The starting design is a nanobody (VHH) directed at a RING-type E3 ubiquitin transferase from Emiliania huxleyi.

Target sequence, possibly a single domain of the protein: PELLEQLQCPLSLDFMKDPVMAASGQTYERAAIEKWLAMGKRTDPMSGQQLEHTDLVPNVLVRSL

Starting design: QVQLAETGGGLVQPGGARTLSCAASESISSFTSMGWYRQAPGKPRELVAEIFKNGFLIYGDSLKGRFTISRDNAANTVNLQMNNLAPEDTALYYCNAVSFTRRDANEYWGQGTQVTVSS

The predicted pose of the binder on its target:
Amino acid sequence: PELLEQLQCPLSLDFMKDPVMAASGQTYERAAIEKWLAMGKRTDPMSGQQLEHTDLVPNVLVRSL
Amino acid sequence: QVQLAETGGGLVQPGGARTLSCAASESISSFTSMGWYRQAPGKPRELVAEIFKNGFLIYGDSLKGRFTISRDNAANTVNLQMNNLAPEDTALYYCNAVSFTRRDANEYWGQGTQVTVSS
Repeated sequence: PELLEQLQCPLSLDFMKDPVMAASGQTYERAAIEKWLAMGKRTDPMSGQQLEHTDLVPNVLVRSL
Repeated sequence: QVQLAETGGGLVQPGGARTLSCAASESISSFTSMGWYRQAPGKPRELVAEIFKNGFLIYGDSLKGRFTISRDNAANTVNLQMNNLAPEDTALYYCNAVSFTRRDANEYWGQGTQVTVSS
């Protein structure tokens, strides 16, 4: 159950097809975090912490699972 | 459809205080974030304050300390307490909310409430 939770995007609550890590270190489905950023938001949507940049890095470990 | 309704605007004297309220048609606990933005004529919209589901708060630059955002779960509102108002605070204040579903991310805006600080 803990591993299955790590495979789900905390925003969409769906299985992540393209997991990416935001500047905060939190992993999201790319489409979900991209929509958040497209709204002009510059914070981590789960924690509220300010993002230092908007680059998204593939989370290869989560993707391999 | 989610509806957001702002109240509390109006004319206020410099140095005065005012509380804005944003009532939502759905439980405020369901949103990823809710917040207040403002826009003065001819200027870009700017963040005033934002509150996240986990309770974390963000304030726009230079506004921290005079303005306080909070949730009132009993009234199902997100409130903005504004103190020591100055003419520079004159603007249309908008409530904003963001939610996610499996298929969609949705951003909602109210129609805005005008705050005018007399000179």

All structures and binding outcomes described here come from a predictive model, not from experiment. Residues are numbered sequentially along each chain, not by an antibody scheme.

The binder gathers Thr32, Phe52, Val98 and Phe100 around the target's Trp36, which sits in a helix. Its CDR2 lies along the target loop from Thr43 to Gly48, while its Tyr37, Glu50 and Asn96 make polar contacts with target Lys41. CDR3 reaches across the helix toward target Leu11 and Asp14. Each new design is made from the running best, initially this one, and compared with it.

The first design combines Val98Ile and Asp104Tyr in CDR3. Val98 rests against target Trp36 and Met39, and Asp104 only grazes target Lys35. Predicted binding is reduced, and the starting design stays. The model cannot place the variant reliably, so there are no new contacts to read. Isoleucine may crowd the helix, but the bulky tyrosine could equally be responsible.

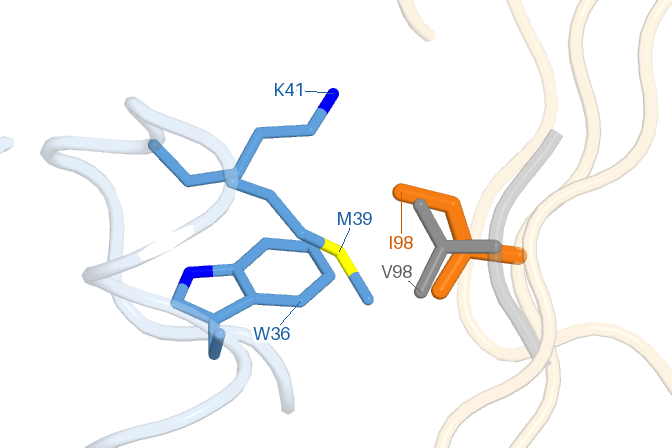
Val98Ile beside target Trp36, Met39 and Lys41, with the old side chain gray, the new one orange and target residues blue. Dashes in these pictures mark polar contacts in a single prediction; only those that persist from model to model count as bonds in the text.

Next come Glu50Ile and Asn54Thr in CDR2. Glu50 forms a salt bridge with target Lys41, while Asn54 lies against target Ser47 and hydrogen-bonds to the backbone of Met46 and Ser47. This design is much less likely to bind, by the model, and is dropped. No dependable pose emerges. Replacing the lysine's charged partner with a hydrocarbon side chain is a plausible cause, though the two changes cannot be separated.

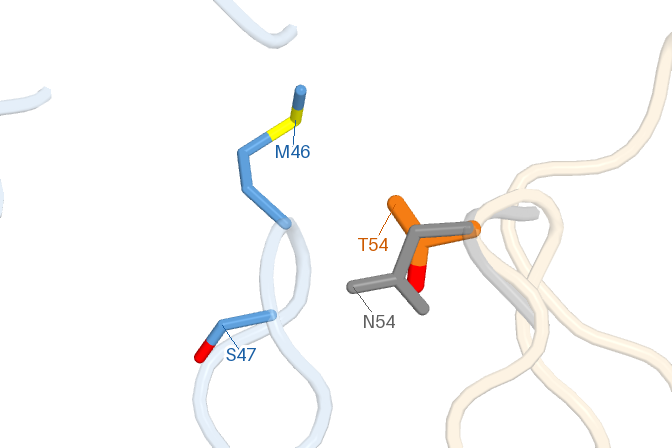
Asn54Thr near target Met46 and Ser47, with the variant laid onto the earlier design's pose.

Ile58Asn alters a CDR2 residue that just brushes target Thr43 and Gly48. Predicted binding is improved, and this becomes the running best. Asn58 makes only light contact with target Thr43 and Gln50, so no distinct bond explains the gain. An amide may simply suit this polar edge better than a hydrophobic side chain does.

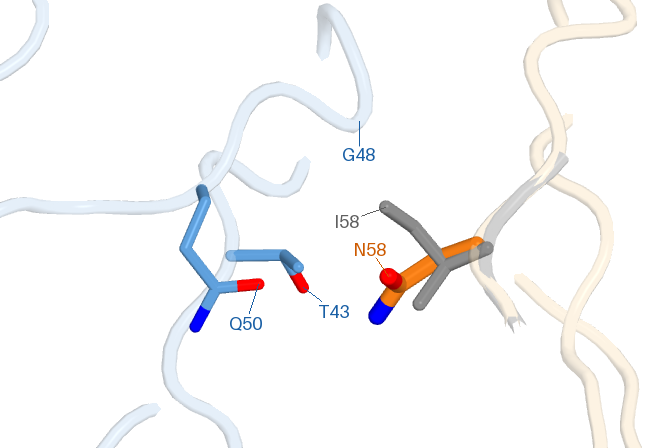
Ile58Asn with target Thr43, Gly48 and Gln50.

In CDR1, Thr32Ile replaces a threonine that lies against target Trp36 and Pro45. The change is predicted to be tolerated, but brings no gain and is not kept. Isoleucine retains target Pro45 and exchanges Trp36 for Leu11, apparently an even trade of hydrophobic contacts.

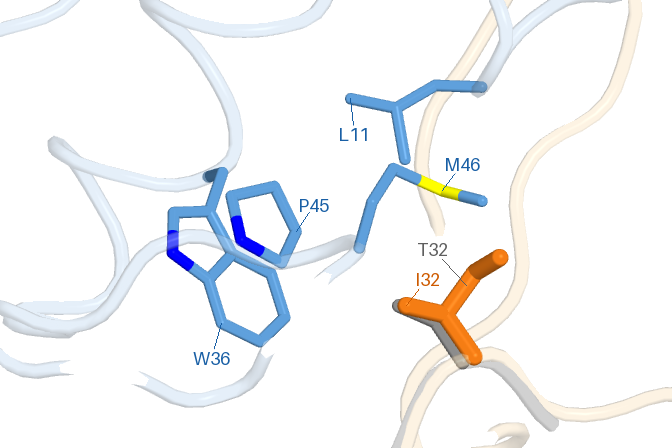
Thr32Ile among target Leu11, Trp36, Pro45 and Met46.

Ser33Lys in CDR1 is paired with Arg102Gln in CDR3. Ser33 touches target Trp36, and Arg102 makes a salt bridge with target Asp14. The result is expected to be a far weaker binder and is set aside. Its placement is too uncertain to interpret. Losing the salt bridge could matter, as could putting a long, positive side chain beside the tryptophan.

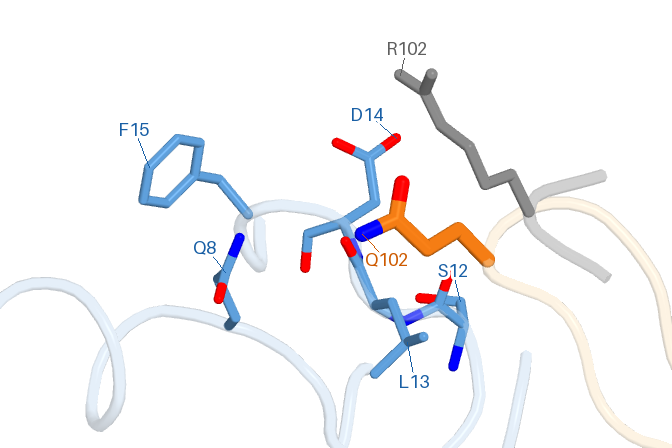
Arg102Gln near target Ser12, Leu13 and Asp14, with the variant laid onto the earlier design's pose.

Lys53Arg changes a CDR2 residue with no lasting contact on the target. Predicted binding is reduced, so lysine stays. The arginine finds no steady partner either, but contacts move elsewhere. Binder Thr32 leaves target Pro45, binder Asn54 loses its bond to the target's Met46 backbone, and binder Phe100 trades target Leu11 for Tyr28, Ile33 and Pro45. Any effect seems indirect, since nothing at position 53 accounts for it.

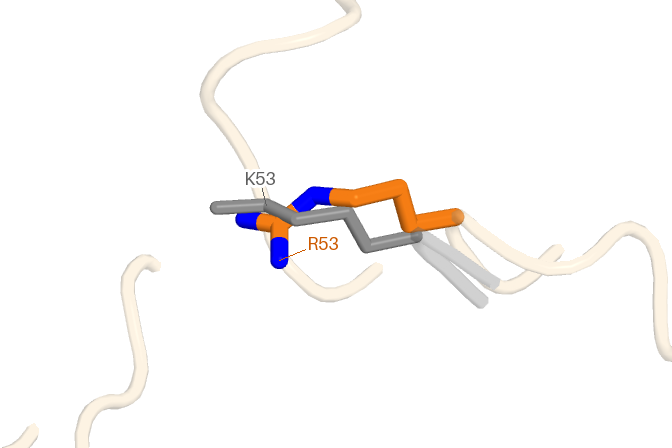
Lys53Arg, with no target residue close enough to be drawn.

Ser33Arg returns to the small CDR1 residue that sits against target Trp36. The change is predicted to be damaging and is discarded. Arginine still touches the tryptophan, but also brings its positive charge up against target Lys41. That lysine loses its bonds to binder Glu50 and Asn96 and pairs with binder Glu107 instead. Repulsion probably disturbs the lysine's site, which would also fit the earlier design containing Ser33Lys.

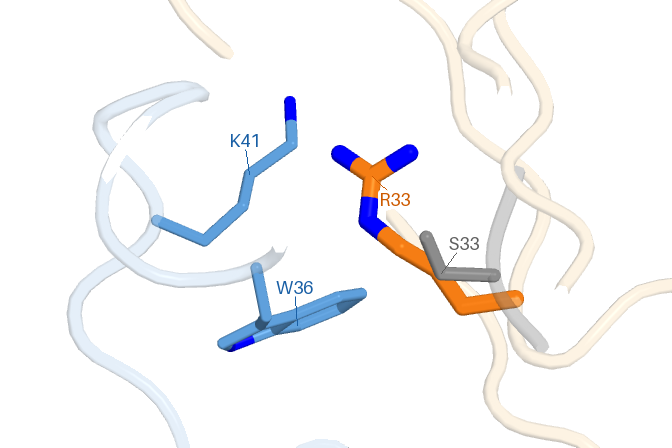
Ser33Arg with target Trp36 and Lys41.

Ala105Gly removes a CDR3 methyl group that leans on target Lys35. By the model, this design is more likely to bind, and it becomes the running best, with Ile58Asn retained. Glycine has no steady contact itself, but binder Asn106 now hydrogen-bonds to target Lys35 and binder Thr101 meets target Leu13. The bond from binder Asn96 to target Lys41 is lost. Glycine's backbone freedom may let its neighbours settle into better positions.

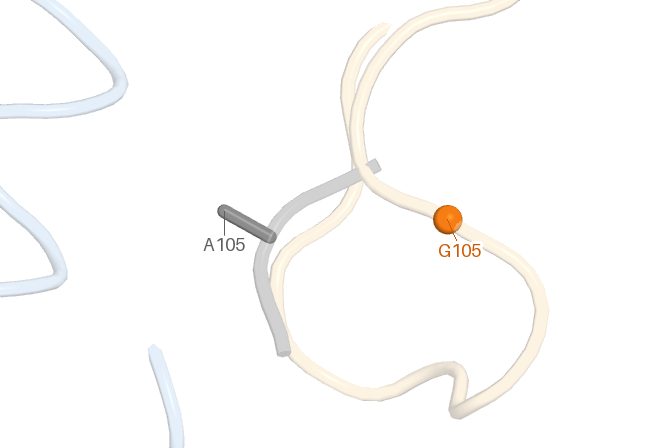
Ala105Gly, with the old binder laid onto the new pose and no target residue near enough to be drawn.

Thr32Ile is tried on this new background, where the threonine still contacts target Trp36 and Pro45. Predicted binding is unchanged, and threonine is retained. Isoleucine again lies against target Leu11 and Pro45. Binder Asn58 gains a hydrogen bond to target Gln50 while binder Ser33 leaves target Trp36, and these shifts seem to balance.

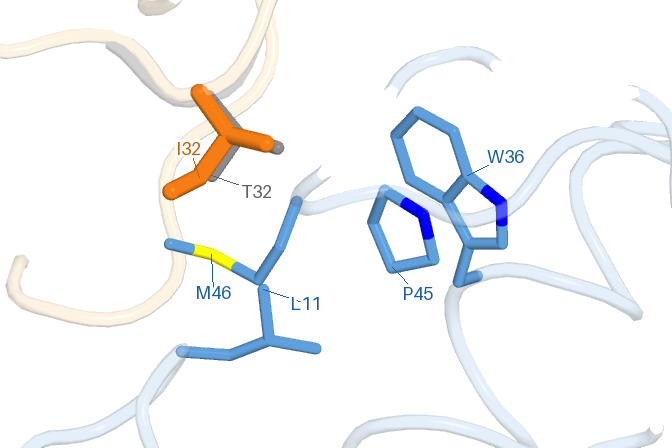
Thr32Ile beside target Leu11, Trp36, Pro45 and Met46.

Phe52Leu and Asn106His come together. In CDR2, Phe52 spans target Trp36, Thr43, Pro45 and Gly48, and in CDR3, Asn106 bonds to target Lys35. Predicted binding is sharply reduced, and neither change is kept. Leucine holds only target Pro45, and histidine gives up the lysine bond for a glancing contact with target Met39. Binder Thr32 and Thr101 also lose target Pro45 and Leu13, respectively. New hydrogen bonds to target Thr43 and Lys41 apparently cannot compensate, though each change's share of the harm is unclear.

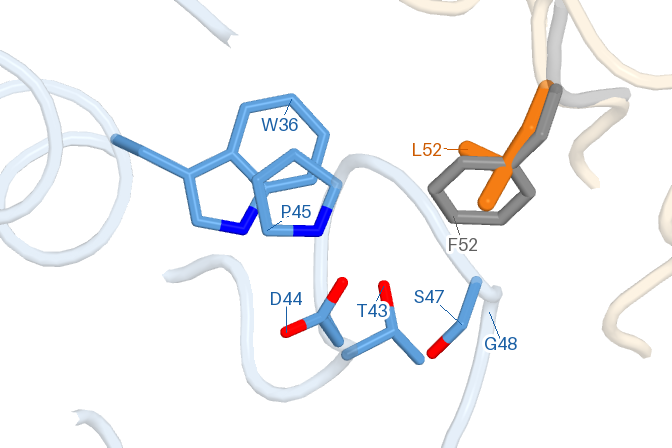
Phe52Leu with target Trp36, Thr43, Pro45 and Gly48.

Asn106Ser, made alone, shortens the side chain that hydrogen-bonds to target Lys35. A weaker binder is expected, so asparagine stays. Serine merely skims target Met39, and binder Thr101 again loses target Leu13, although binder Asn96 and Arg103 gain bonds to target Lys41 and Asp14, respectively. Both replacements at position 106 lose the lysine bond, suggesting that asparagine has the reach and geometry to hold this part of CDR3.

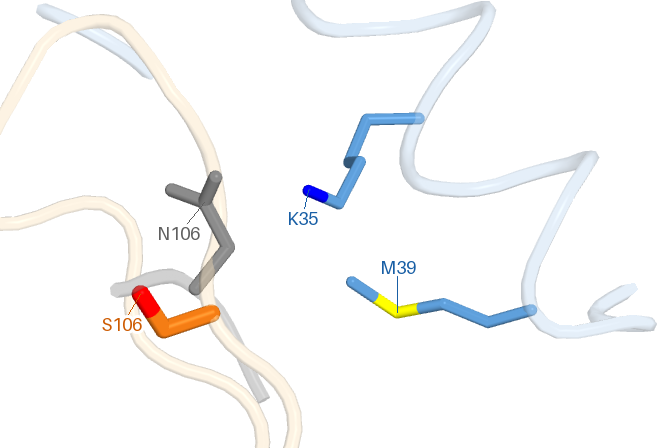
Asn106Ser with target Lys35 and Met39.

Lys53Arg is now made with Gly105 present, the lysine still lacking a steady partner on the target. This time predicted binding is unchanged, and the running best stands. Arginine makes only faint contact with target Met46. It helps on neither background, and its contacts do not explain why the two outcomes differ.

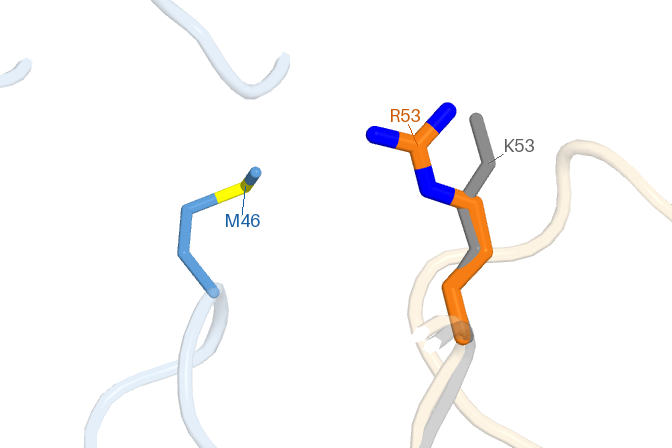
Lys53Arg near target Met46.

Thr32Ile and Ser33Val alter adjacent CDR1 residues that both touch target Trp36, with Thr32 also meeting target Pro45. The pair is predicted to be tolerated without benefit and is not carried forward. Both new side chains contact the tryptophan, and isoleucine reaches target Leu11 in place of Pro45. Binder Asn96 regains target Lys41, while binder Phe52 leaves target Thr43. Position 33 seems to accept a compact, neutral residue more readily than a long, positive one.

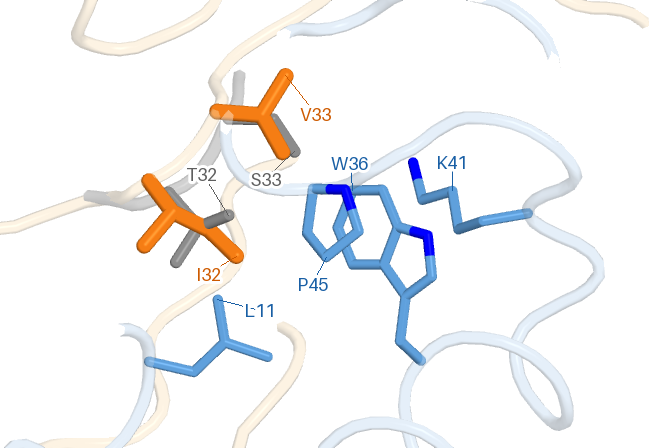
Thr32Ile and Ser33Val with target Leu11, Trp36, Lys41 and Pro45.

Ser29Ala takes the hydroxyl from a CDR1 residue that makes no consistent target contact. The design is about as likely to bind as the running best, by the model, and is not adopted. Alanine also stays clear of the target, so the position probably contributes little.

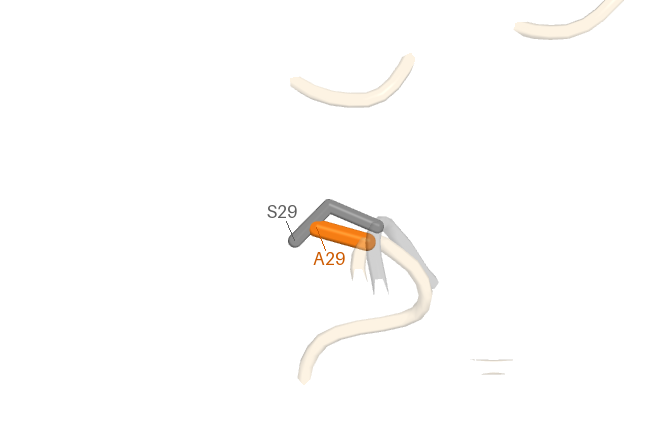
Ser29Ala, with no target residue within drawing distance.

Phe52Ile substitutes a branched side chain for the ring lying across target Trp36, Thr43, Pro45 and Gly48. Predicted binding is unchanged, and phenylalanine remains. Isoleucine only brushes target Asp44, Pro45, Met46 and Gly48, and binder Thr32 loses target Pro45. The contacts do not explain why this costs so little. The ring appears dispensable, which cautions against blaming its loss for the outcome of Phe52Leu with Asn106His.

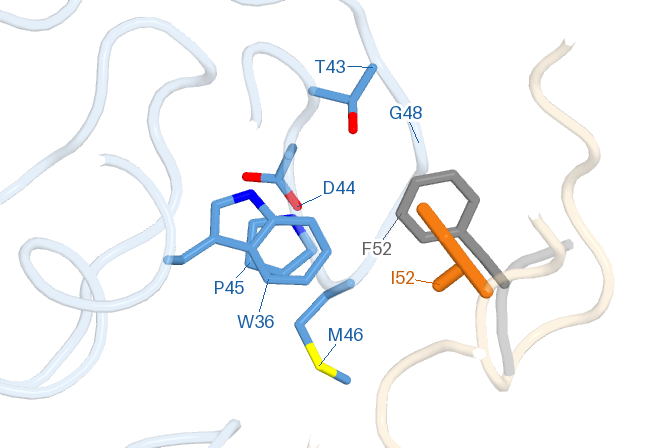
Phe52Ile with target Trp36, Asp44, Pro45, Met46 and Gly48.

Phe52His is combined with Leu57Ala, also in CDR2. Phe52 covers target Trp36 and the neighbouring loop, whereas Leu57 has no regular target contact. Together the changes are predicted to be advantageous, and both join the running best. Histidine stays against target Trp36, Pro45 and Gly48 and adds a hydrogen bond to the Pro45 backbone. Binder Asn58 bonds to the backbone of target Gly48 and binder Asn96 to target Lys41, though binder Thr32 leaves the tryptophan. A polar ring may suit the loop's exposed backbone, but neither change is tested alone, so the credit belongs to the pair.

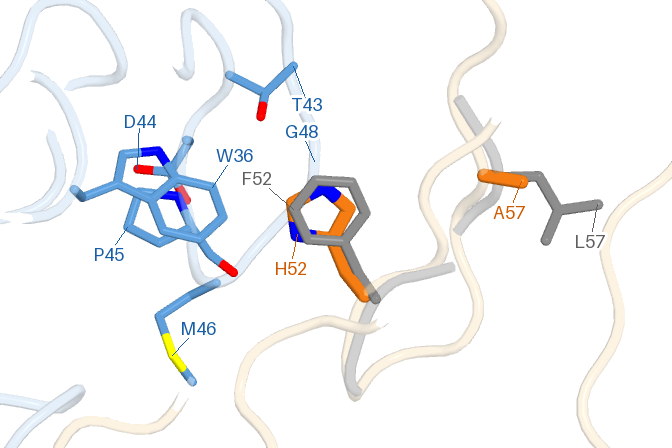
Phe52His and Leu57Ala with target Trp36, Thr43, Pro45 and Gly48.

Phe100Tyr adds a hydroxyl to the CDR3 ring nestled among target Leu11, Ser12, Ala32, Lys35 and Trp36. This design is expected to be a weaker binder and is not kept. Tyrosine hydrogen-bonds to the backbone of target Ala32 and Trp36, but its close packing shrinks to Leu11 and Ala32. Binder Thr101 loses target Ser12 and Leu13, while binder Asn54 regains the target's Met46 backbone. The added bonds probably do not repay the poorer fit in a largely hydrophobic pocket.

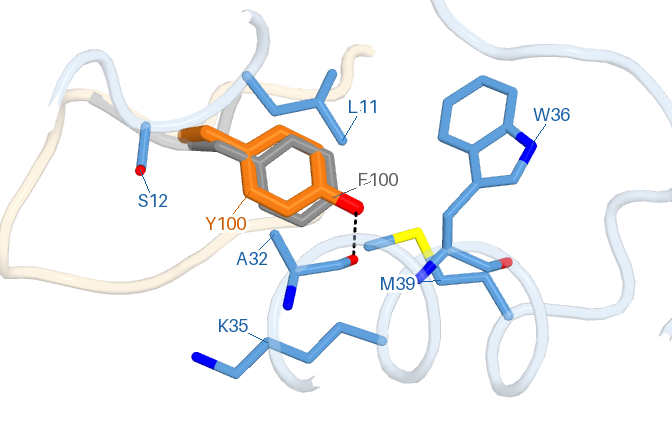
Phe100Tyr among target Leu11, Ser12, Ala32, Lys35 and Trp36.

Glu50Tyr and Val98Tyr introduce aromatic rings in CDR2 and CDR3. Glu50 pairs with target Lys41 and hydrogen-bonds to target Thr43, and Val98 sits on target Trp36 and Met39. The combination is predicted to be severely damaging and is rejected. Tyr50 keeps the threonine bond and lies against target Trp36 and Lys41 without a salt bridge, while Tyr98 meets target Lys35 and Trp36. The binder shifts, and target Lys41 loses its bonds to binder Tyr37 and Asn96, bonding to binder Ser33 instead. Extra bulk, lost charge or both may be the cause.

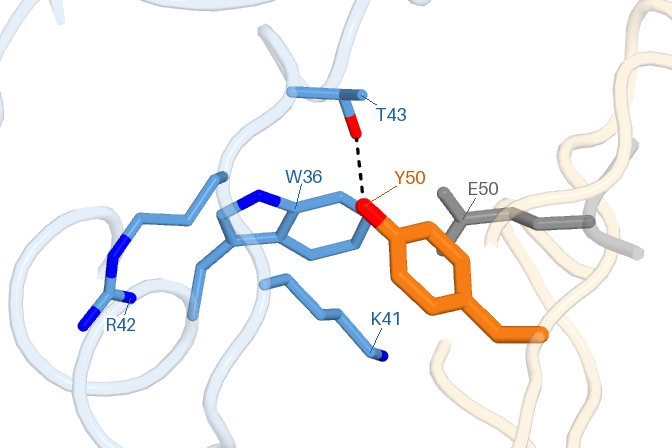
Glu50Tyr with target Trp36, Lys41, Arg42 and Thr43.

Phe56Ile and Phe100His replace the CDR2 ring resting on target Gly48 and the CDR3 ring in the pocket beside target Leu11 and Trp36. The model makes this design far less likely to bind, and the running best is retained. It yields no trustworthy pose. A polar ring at position 100 may be unfavourable, as tyrosine suggests, but the change at position 56 could also contribute.

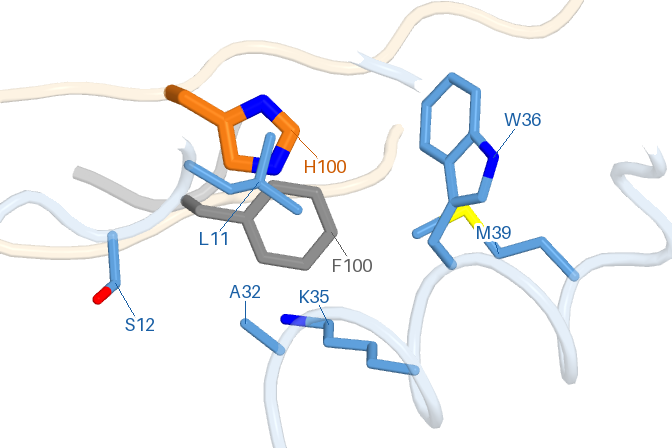
Phe100His among target Leu11, Ser12, Ala32, Lys35 and Trp36.

The best design overall carries Phe52His, Leu57Ala, Ile58Asn and Ala105Gly. Its predicted binding is greatly improved over the start, and its interface is modelled with confidence.

Final design: QVQLAETGGGLVQPGGARTLSCAASESISSFTSMGWYRQAPGKPRELVAEIHKNGFANYGDSLKGRFTISRDNAANTVNLQMNNLAPEDTALYYCNAVSFTRRDGNEYWGQGTQVTVSS

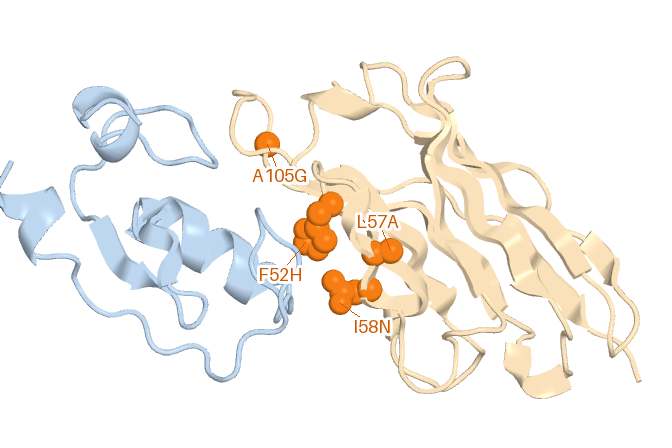
The whole final complex, with the target pale blue, the binder pale orange and side chains that differ from the start as orange spheres.

The predictions favor a binder that covers target Trp36 with a close-fitting, largely hydrophobic surface and gives target Lys41 polar partners. On the binder, that means phenylalanine at 100, valine at 98 and a small neutral residue at 33, with Glu50 supplying a negative charge alongside Tyr37 and Asn96. Along the target loop from Pro45 to Gln50, they favor hydrogen bonds from binder His52, Asn54 and Asn58, with Phe56 lying against the loop and Ala57 accompanying the histidine. In CDR3, they prefer a flexible Gly105 beside an Asn106 that can reach target Lys35.

Binder positions 29 and 32 accept the changes tried without predicted gain, and arginine at 53 offers nothing. The single changes argue against a positive charge at 33, a hydroxyl on the ring at 100 and a shorter side chain at 106. Less certainly, because the evidence comes from paired changes, the predictions also discourage enlarging Val98 or replacing Glu50, Asn54, Phe56 or Arg102.